# Designing a minibinder against NADH-quinone oxidoreductase subunit C

The target sequence, from a bacterial NADH-quinone oxidoreductase subunit C, is: MNTEAVFARIRALLGEEGLTFRTDVPQPDVVVTPGRLVELCAALRDDPELHFESLQQVAGVDYPADDPPRLRSTITVFSYKHGALLTVHTDVPRDNPRVPSLVALWPAAEWHERESWDLLGIVYTGHPDLRRIMLPDDWEGHPLRKDFEEKPDYQGIPTQREREWLSWQK

The starting minibinder, 75 residues long, is: MFDELRDRFYHFAQYNKDEEFRDMYNFFSTRFQRARASGGRNSFLYRHRMHKFEEEFREYLKEHYGFDLPFDDDQ

Here is the predicted structure of the unmutated complex.
């Protein structure tokens, strides 16, 4: 099943309200409003023609220079049936970045969403245990945000080399 | 130690048709591999991350598959 067939099926199931389909980018994607994210993802996972049964990634992206400033939650899902990937983006206000959790659809989202929360500060509403997974529980701030200022130490331990590690993961 | 746990379950992940287990294994295995490739192996954050991944992996195995594996405390 090619990208255009996937998009046609999504349109047939859900219409186009709150959905933007892009094919003129390196990897075709769908931008969806937060209010329709779970509906879209349930269709992607459960529809027999789509059958995107595997969550490969959840990642946060910081756009502080946009007007208004925003964070983006990006997921990548895979269909073993079709050998196909699809990317889904949801944009939220940077000052109140709430995205519905997808743990009910893909249990692996539990860890991916915690990683995005930990590093970028996107709140995944309905997540059963949203807590840090990469950084210590008492860490202050979200280090992959573009305005993050690294403290010189963590509980007396110098942090400059630790910060290089975090930058590498970008 | 996560290396031992990863290797123990490698074949289960490769040949098991349990999609949830495969996704879980891939998440932890890739984060572990990226952490090992970094230049910060002796740092507090590296050690913290490695222990956290092992704990999460063991807890998942216990809760979802009944594998009650003891933590290695000789490290």
């Amino acid at each position: 099943m090619n990208t255009e067939a996937v998009f046609a099926r999504i349109r047939a199931l859900l219409g186009e309200e709150g959905l933007t389909f892009r094919t003129d980018v390196p990897q075709p994607d769908v931008v969806v409003t937060p209010g329709r994210l779970v509906e879209l993802c349930a269709a992607l996972r459960d529809d027999p023609e789509l059958h995107f049964e595997s969550l490969q990634q959840v990642a946060g992206v910081d756009y502080p220079a946009d007007d208004p400033p925003r964070l983006r939650s990006t997921i990548t899902v895979f269909s073993y049936k079709h050998g196909a990937l699809l990317t889904v983006h949801t944009d939220v206000p940077r000052d109140n970045p709430r995205v519905p959790s997808l743990v009910a659809l893909w249990p692996a989202a539990e860890w991916h969403e915690r990683e995005s929360w930990d590093l970028l500060g996107i709140v995944y509403t309905g997540h059963p245990d949203l807590r840090r997974i990469m950084l210590p529980d008492d860490w202050e701030g979200h280090p992959l945000r573009k305005d993050f200022e690294e403290k010189p130490d963590y509980q007396g331990i110098p942090t400059q080399r630790e910060r290089e590690w975090l930058s590498w993961q970008k | 130690m996560f290396d031992e746990l990863r290797d123990r379950f490698y074949h289960f992940a490769q040949y098991n048709k349990d999609e949830e287990f495969r996704d879980m294994y891939n998440f932890f295995s890739t984060r572990f591999q990226r952490a090992r490739a970094s230049g910060g192996r002796n740092s507090f954050l590296y050690r913290h991350r490695m222990h956290k991944f092992e704990e999460e992996f063991r807890e998942y195995l216990k809760e979802h598959y009944g594998f009650d594996l003891p933590f290695d405390d000789d490290q």

The site on the target combines helical residues (including P107, W111, R114, E115 and E162), strand residues (S54, L55 and Q57) and loops (including Y80, R131 to D137, W139, Y154 and I157 to T159). It offers aromatic and aliphatic surfaces interspersed with charges.

All structures and binding effects described here are computed predictions, not measurements. Each variant is compared with the parent sequence, the best design up to that point, and substitutions always refer to the binder. The starting design has no reliably predicted position on the target.

## 1. E19Q+R34K+F44L

With E19Q+R34K+F44L, the predicted grip on the target neither tightens nor loosens. Helix 2 loses a negative charge and exchanges one positive side chain for another, while helix 3 loses an aromatic ring. Neither sequence docks convincingly, so there are no contacts to compare. The starting design remains the parent sequence.

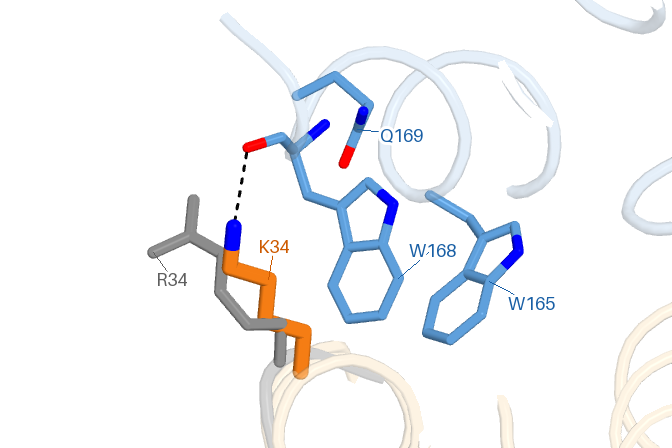
R34K is shown with target W165, W168 and Q169, with the old side chain gray, the new one orange and target residues blue. Only one of the repeated predictions is pictured each time, with dashes for its possible hydrogen bonds; the text counts only contacts that most of the models share.

## 2. Y46M

The computed bottom line on Y46M is that binding is about the same. A flexible thioether replaces a phenol ring in helix 3, but the binder's placement stays uncertain. The substitution is not kept.

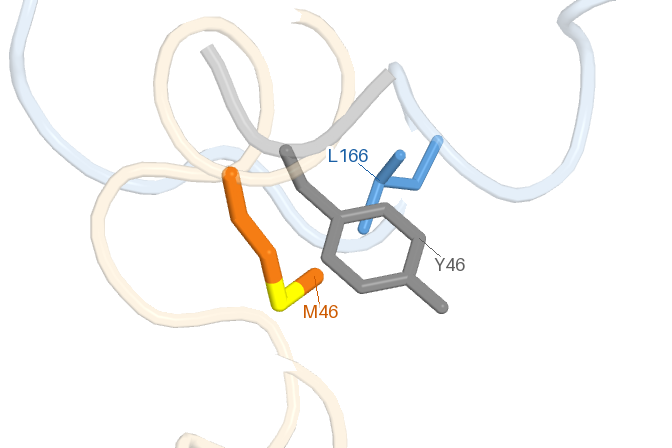
Y46M is shown with target L166.

## 3. M24L

On this prediction, M24L would make binding essentially no different. This helix 2 position keeps a hydrophobic side chain of similar size, and no dependable binding geometry emerges. The parent sequence stands.

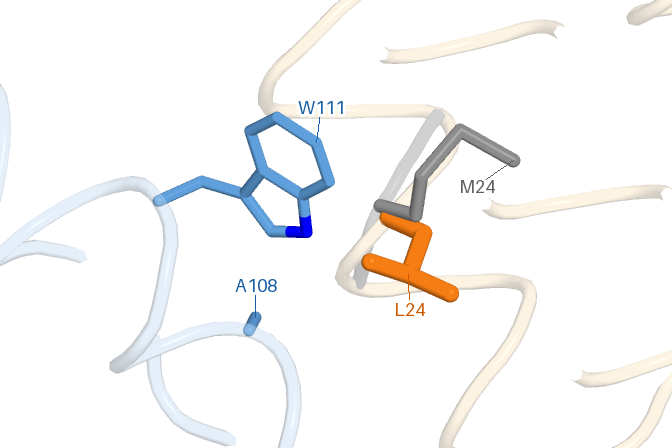
M24L is shown with target A108 and W111.

## 4. R22L

Checked in silico, R22L looks like a wash. It removes a positive charge from helix 2, but with neither binder reliably placed, this says little about what the position needs. R22 stays.

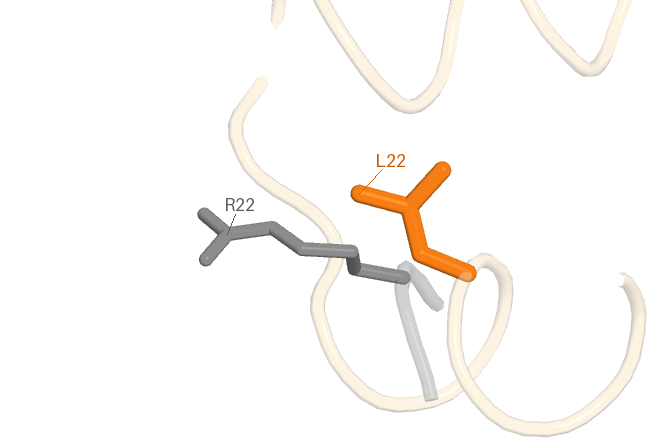
R22L is shown with the old binder laid onto the new pose and no target residue close enough to draw.

## 5. F27S+H48F+F53Y

In the F27S+H48F+F53Y variant, predicted recognition of the target is poorer than in the parent sequence. Helix 2 loses an aromatic ring, while helix 3 trades an imidazole for a phenyl ring and gains a hydroxyl. No trustworthy contacts explain the decline, and no single substitution can be blamed. All three are dropped.

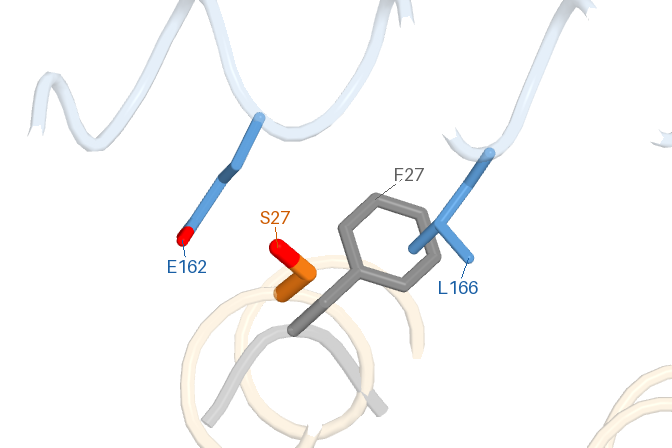
F27S is shown with target E162 and L166, the old binder laid onto the new pose.

## 6. M24T

The modelled grip of the M24T variant tightens. The binder now has a credible placement, with T24 in helix 2 resting against target W111. Since leucine made no difference here, a plausible inference is that a shorter side chain lets the helix settle beside the bulky indole. M24T enters the parent sequence.

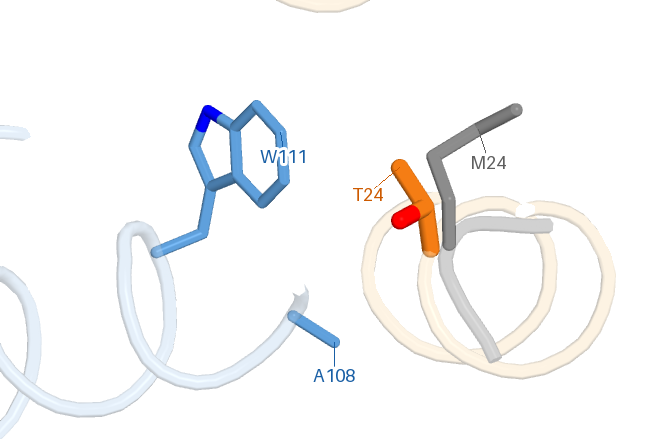
M24T is shown with target A108 and W111.

## 7. R49L

For R49L, the predicted bottom line is poorer binding. In helix 3, arginine lies against target M134 and W165, whereas leucine reaches only M134. Binder R31 also loses its hydrogen bond to target Q57. Arginine's length and flat charged tip, well suited to lying on an aromatic ring, probably matter here. R49 is retained.

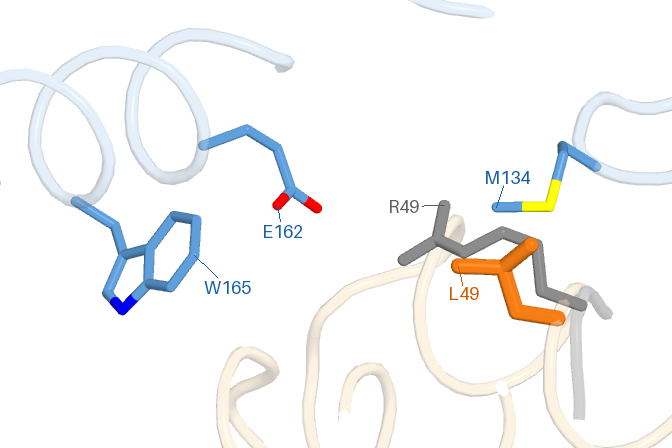
R49L is shown with target M134, E162 and W165.

## 8. R22M

On this prediction, R22M would make binding much weaker. R22 leans on target Y80, and with methionine the whole binder loses its reliable placement. Arginine can pair favorably with a tyrosine ring, which may help anchor helix 2. The earlier indifference to R22L is compatible with this, because that parent sequence had no settled interface to lose. R22 stays.

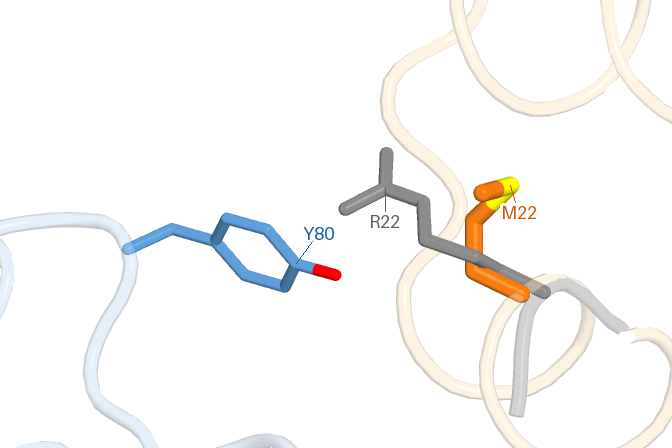
R22M is shown with target Y80.

## 9. L45F

In silico, L45F comes out roughly even. L45, in helix 3, touches target P136, W139, T159 and E162. Phenylalanine keeps the first three and exchanges E162 for Y154. The ring fits among these largely nonpolar neighbors, but the trade apparently brings no net benefit. The parent sequence is unchanged.

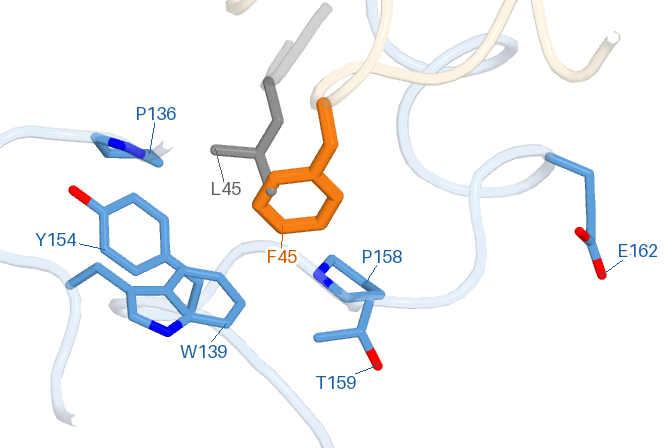
L45F is shown with target P136, W139, Y154, P158, T159 and E162.

## 10. R31N+F44W+K52E

The R31N+F44W+K52E variant is predicted to recognize the target far less well than the parent sequence. Before the change, binder R31 forms a hydrogen bond to target Q57 and a salt bridge with target E115. Binder F44 sits against target Y154 and I157, and binder K52 touches target I133, close to the like charge of target R131.

Afterward, the binder has no dependable placement. The lost salt bridge, the bulkier ring or the charge reversal could each be responsible, and any relief of repulsion is evidently not enough. None is kept.

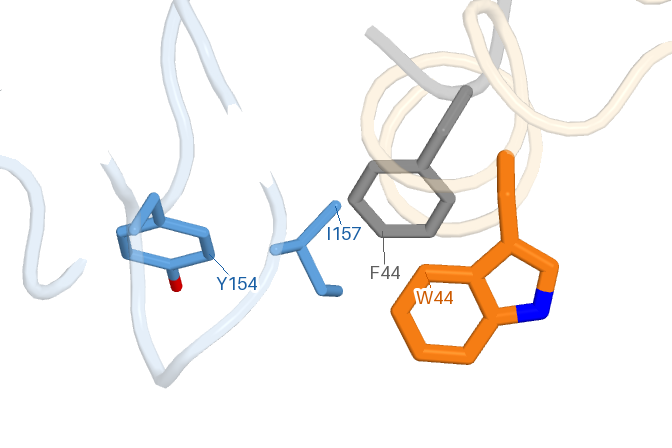
F44W is shown with target Y154 and I157.

## 11. E20T

With E20T, the computed grip stays much as it was. Both side chains meet target P107 from helix 2, suggesting that this contact needs no charge. The hydrogen bond from binder R31 to target Q57 disappears at no evident cost, so its loss alone is unlikely to explain the R49L result. E20 stays.

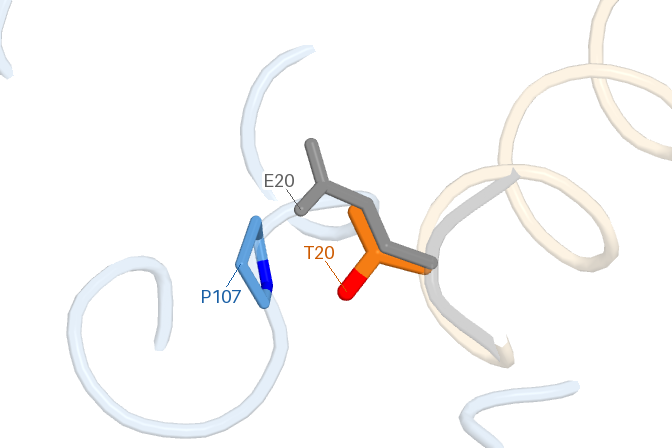
E20T is shown with target P107.

## 12. S38L+F53L+E56N

The bottom line on S38L+F53L+E56N is improved predicted binding. In helix 2, S38 touches and hydrogen-bonds to target W165. Leucine gives up that bond but lies against both target W165 and W168, a natural setting for a nonpolar side chain.

In helix 3, F53L keeps contact with target M134 and releases I133. E56N trades salt bridges with target R114 and R131 for a hydrogen bond to R114 and contact with W111 and I133. Elsewhere, binder R31 now meets target M134, and binder K52 is no longer close to target R131.

Better packing and less repulsion may outweigh the lost salt bridges, though the credit cannot be divided. All three substitutions join the parent sequence.

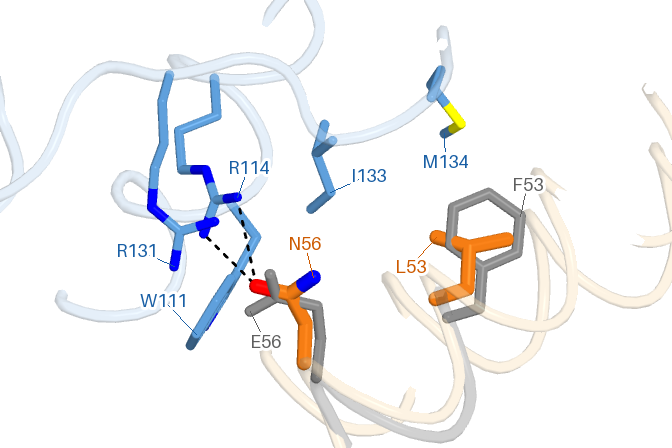
E56N and F53L are shown with target W111, R114, R131, I133 and M134.

## 13. E20H

On this prediction, E20H would leave binding about where it is. Histidine rests on target P107 just as glutamate does, and the bond between binder R31 and target Q57 again lapses. Position 20 seems tolerant of quite different side chains. The substitution is not adopted.

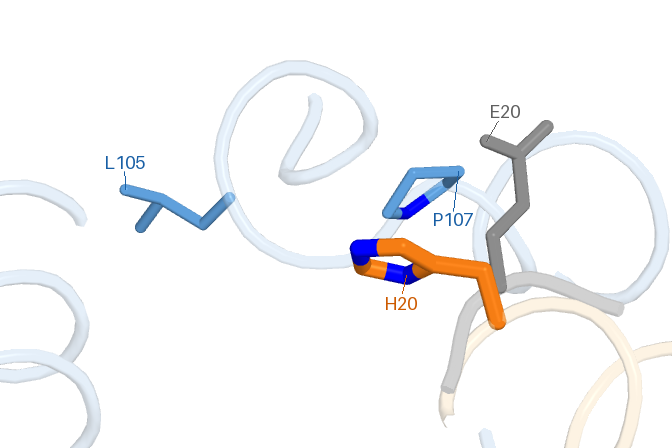
E20H is shown with target L105 and P107.

## 14. L53S

Checked in silico, L53S looks like a major downgrade. Leucine sits against target M134, while serine makes no lasting contact. Binder K52 loses its contact with target I133 and its hydrogen bond to the target L135 backbone, and is again near the positive target R131. Binder N56 parts from target W111.

Hydrophobic bulk at position 53, whether phenylalanine or leucine, appears to keep this stretch of helix 3 seated. L53 is retained.

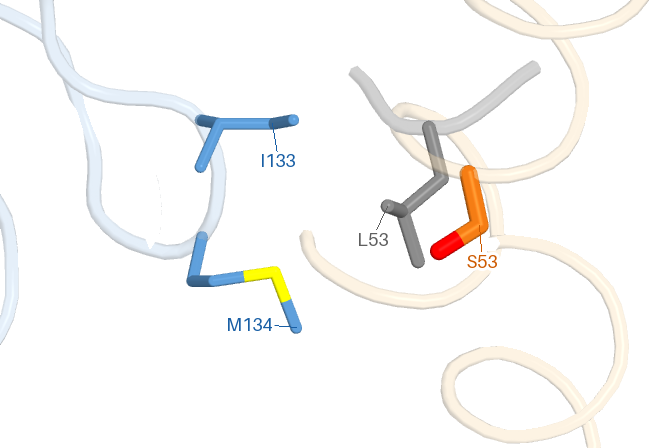
L53S is shown with target I133 and M134.

## 15. L45F

In the L45F variant, predicted recognition is improved over the current parent sequence. The ring gives up target P136, keeps W139, T159 and E162, and adds Y154 and I157. Binder S43 loses a hydrogen bond to target E162, and binder N56 loses contact with target I133.

The same substitution was neutral in variant 9. The intervening S38L+F53L+E56N may position the helix so that the ring fills this hydrophobic patch better, a reminder that a substitution's value depends on its background. L45F is carried forward.

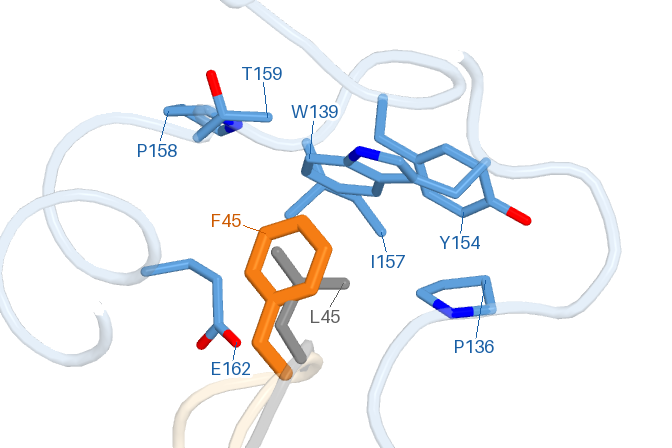
L45F is shown with target P136, W139, Y154, I157, P158, T159 and E162.

## 16. G39M

With G39M, the predicted grip tightens. Neither glycine nor methionine at this helix 2 position makes sustained contact with the target. Elsewhere, binder F27 gains contact with target M134, binder F28 meets target I133, and binder R49 hydrogen-bonds to the target M134 backbone. Binder F45 loses target I157 and E162, and R49 loses a salt bridge with E162.

The benefit appears indirect. Methionine favors helices more than glycine does and may steady helix 2, although the contacts do not establish this. G39M is kept.

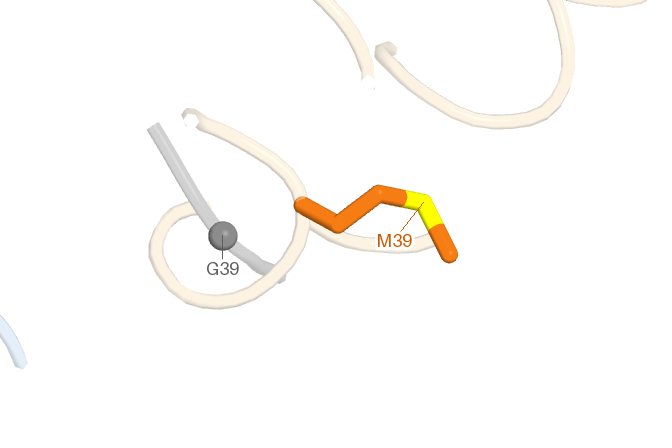
G39M is shown with no target residue close enough to draw.

## What this target wants from a binder

The best design carries M24T+S38L+G39M+L45F+F53L+E56N. It has a confidently modelled interface and is predicted to bind far better than the starting design.

Its sequence is: MFDELRDRFYHFAQYNKDEEFRDTYNFFSTRFQRARALMGRNSFFYRHRMHKLEENFREYLKEHYGFDLPFDDDQ

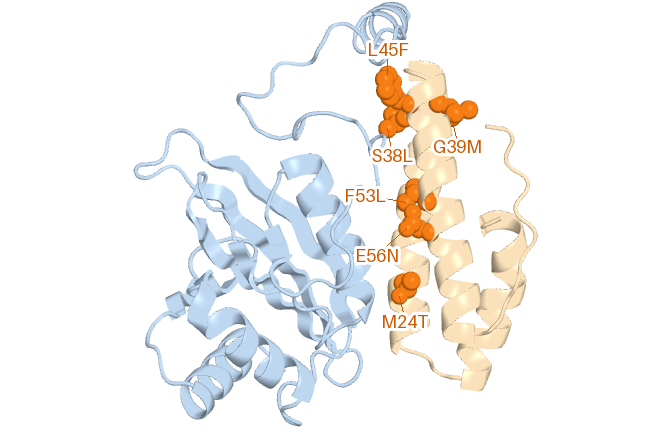
The final complex is shown with the target pale blue, the binder pale orange and side chains that differ from the start as orange spheres.

The predictions favor nonpolar packing around target W111, I133 and M134. The binder supplies a short threonine at 24, aromatic rings at 27 and 28, hydrophobic bulk at 53 and a tyrosine at 60, although positions 27, 28 and 60 are never tested individually. Binder F44 and F45 together cover a second patch, formed by target W139, Y154, I157 and T159, with phenylalanine at 45 favored only in the later background.

Around these patches, the predictions favor long, positive binder side chains: R22 against target Y80 and R49 against target M134. The final model also pairs binder R31 with target E115 and binder K52 with target D137, while binder D23 and N56 hydrogen-bond to target S54 and R114, respectively. Away from direct contact, methionine is preferred to glycine at binder position 39, and position 20 tolerates every residue tried.

The changes to avoid, on these predictions, are methionine at 22, leucine at 49, serine at 53, and the combinations R31N+F44W+K52E and F27S+H48F+F53Y.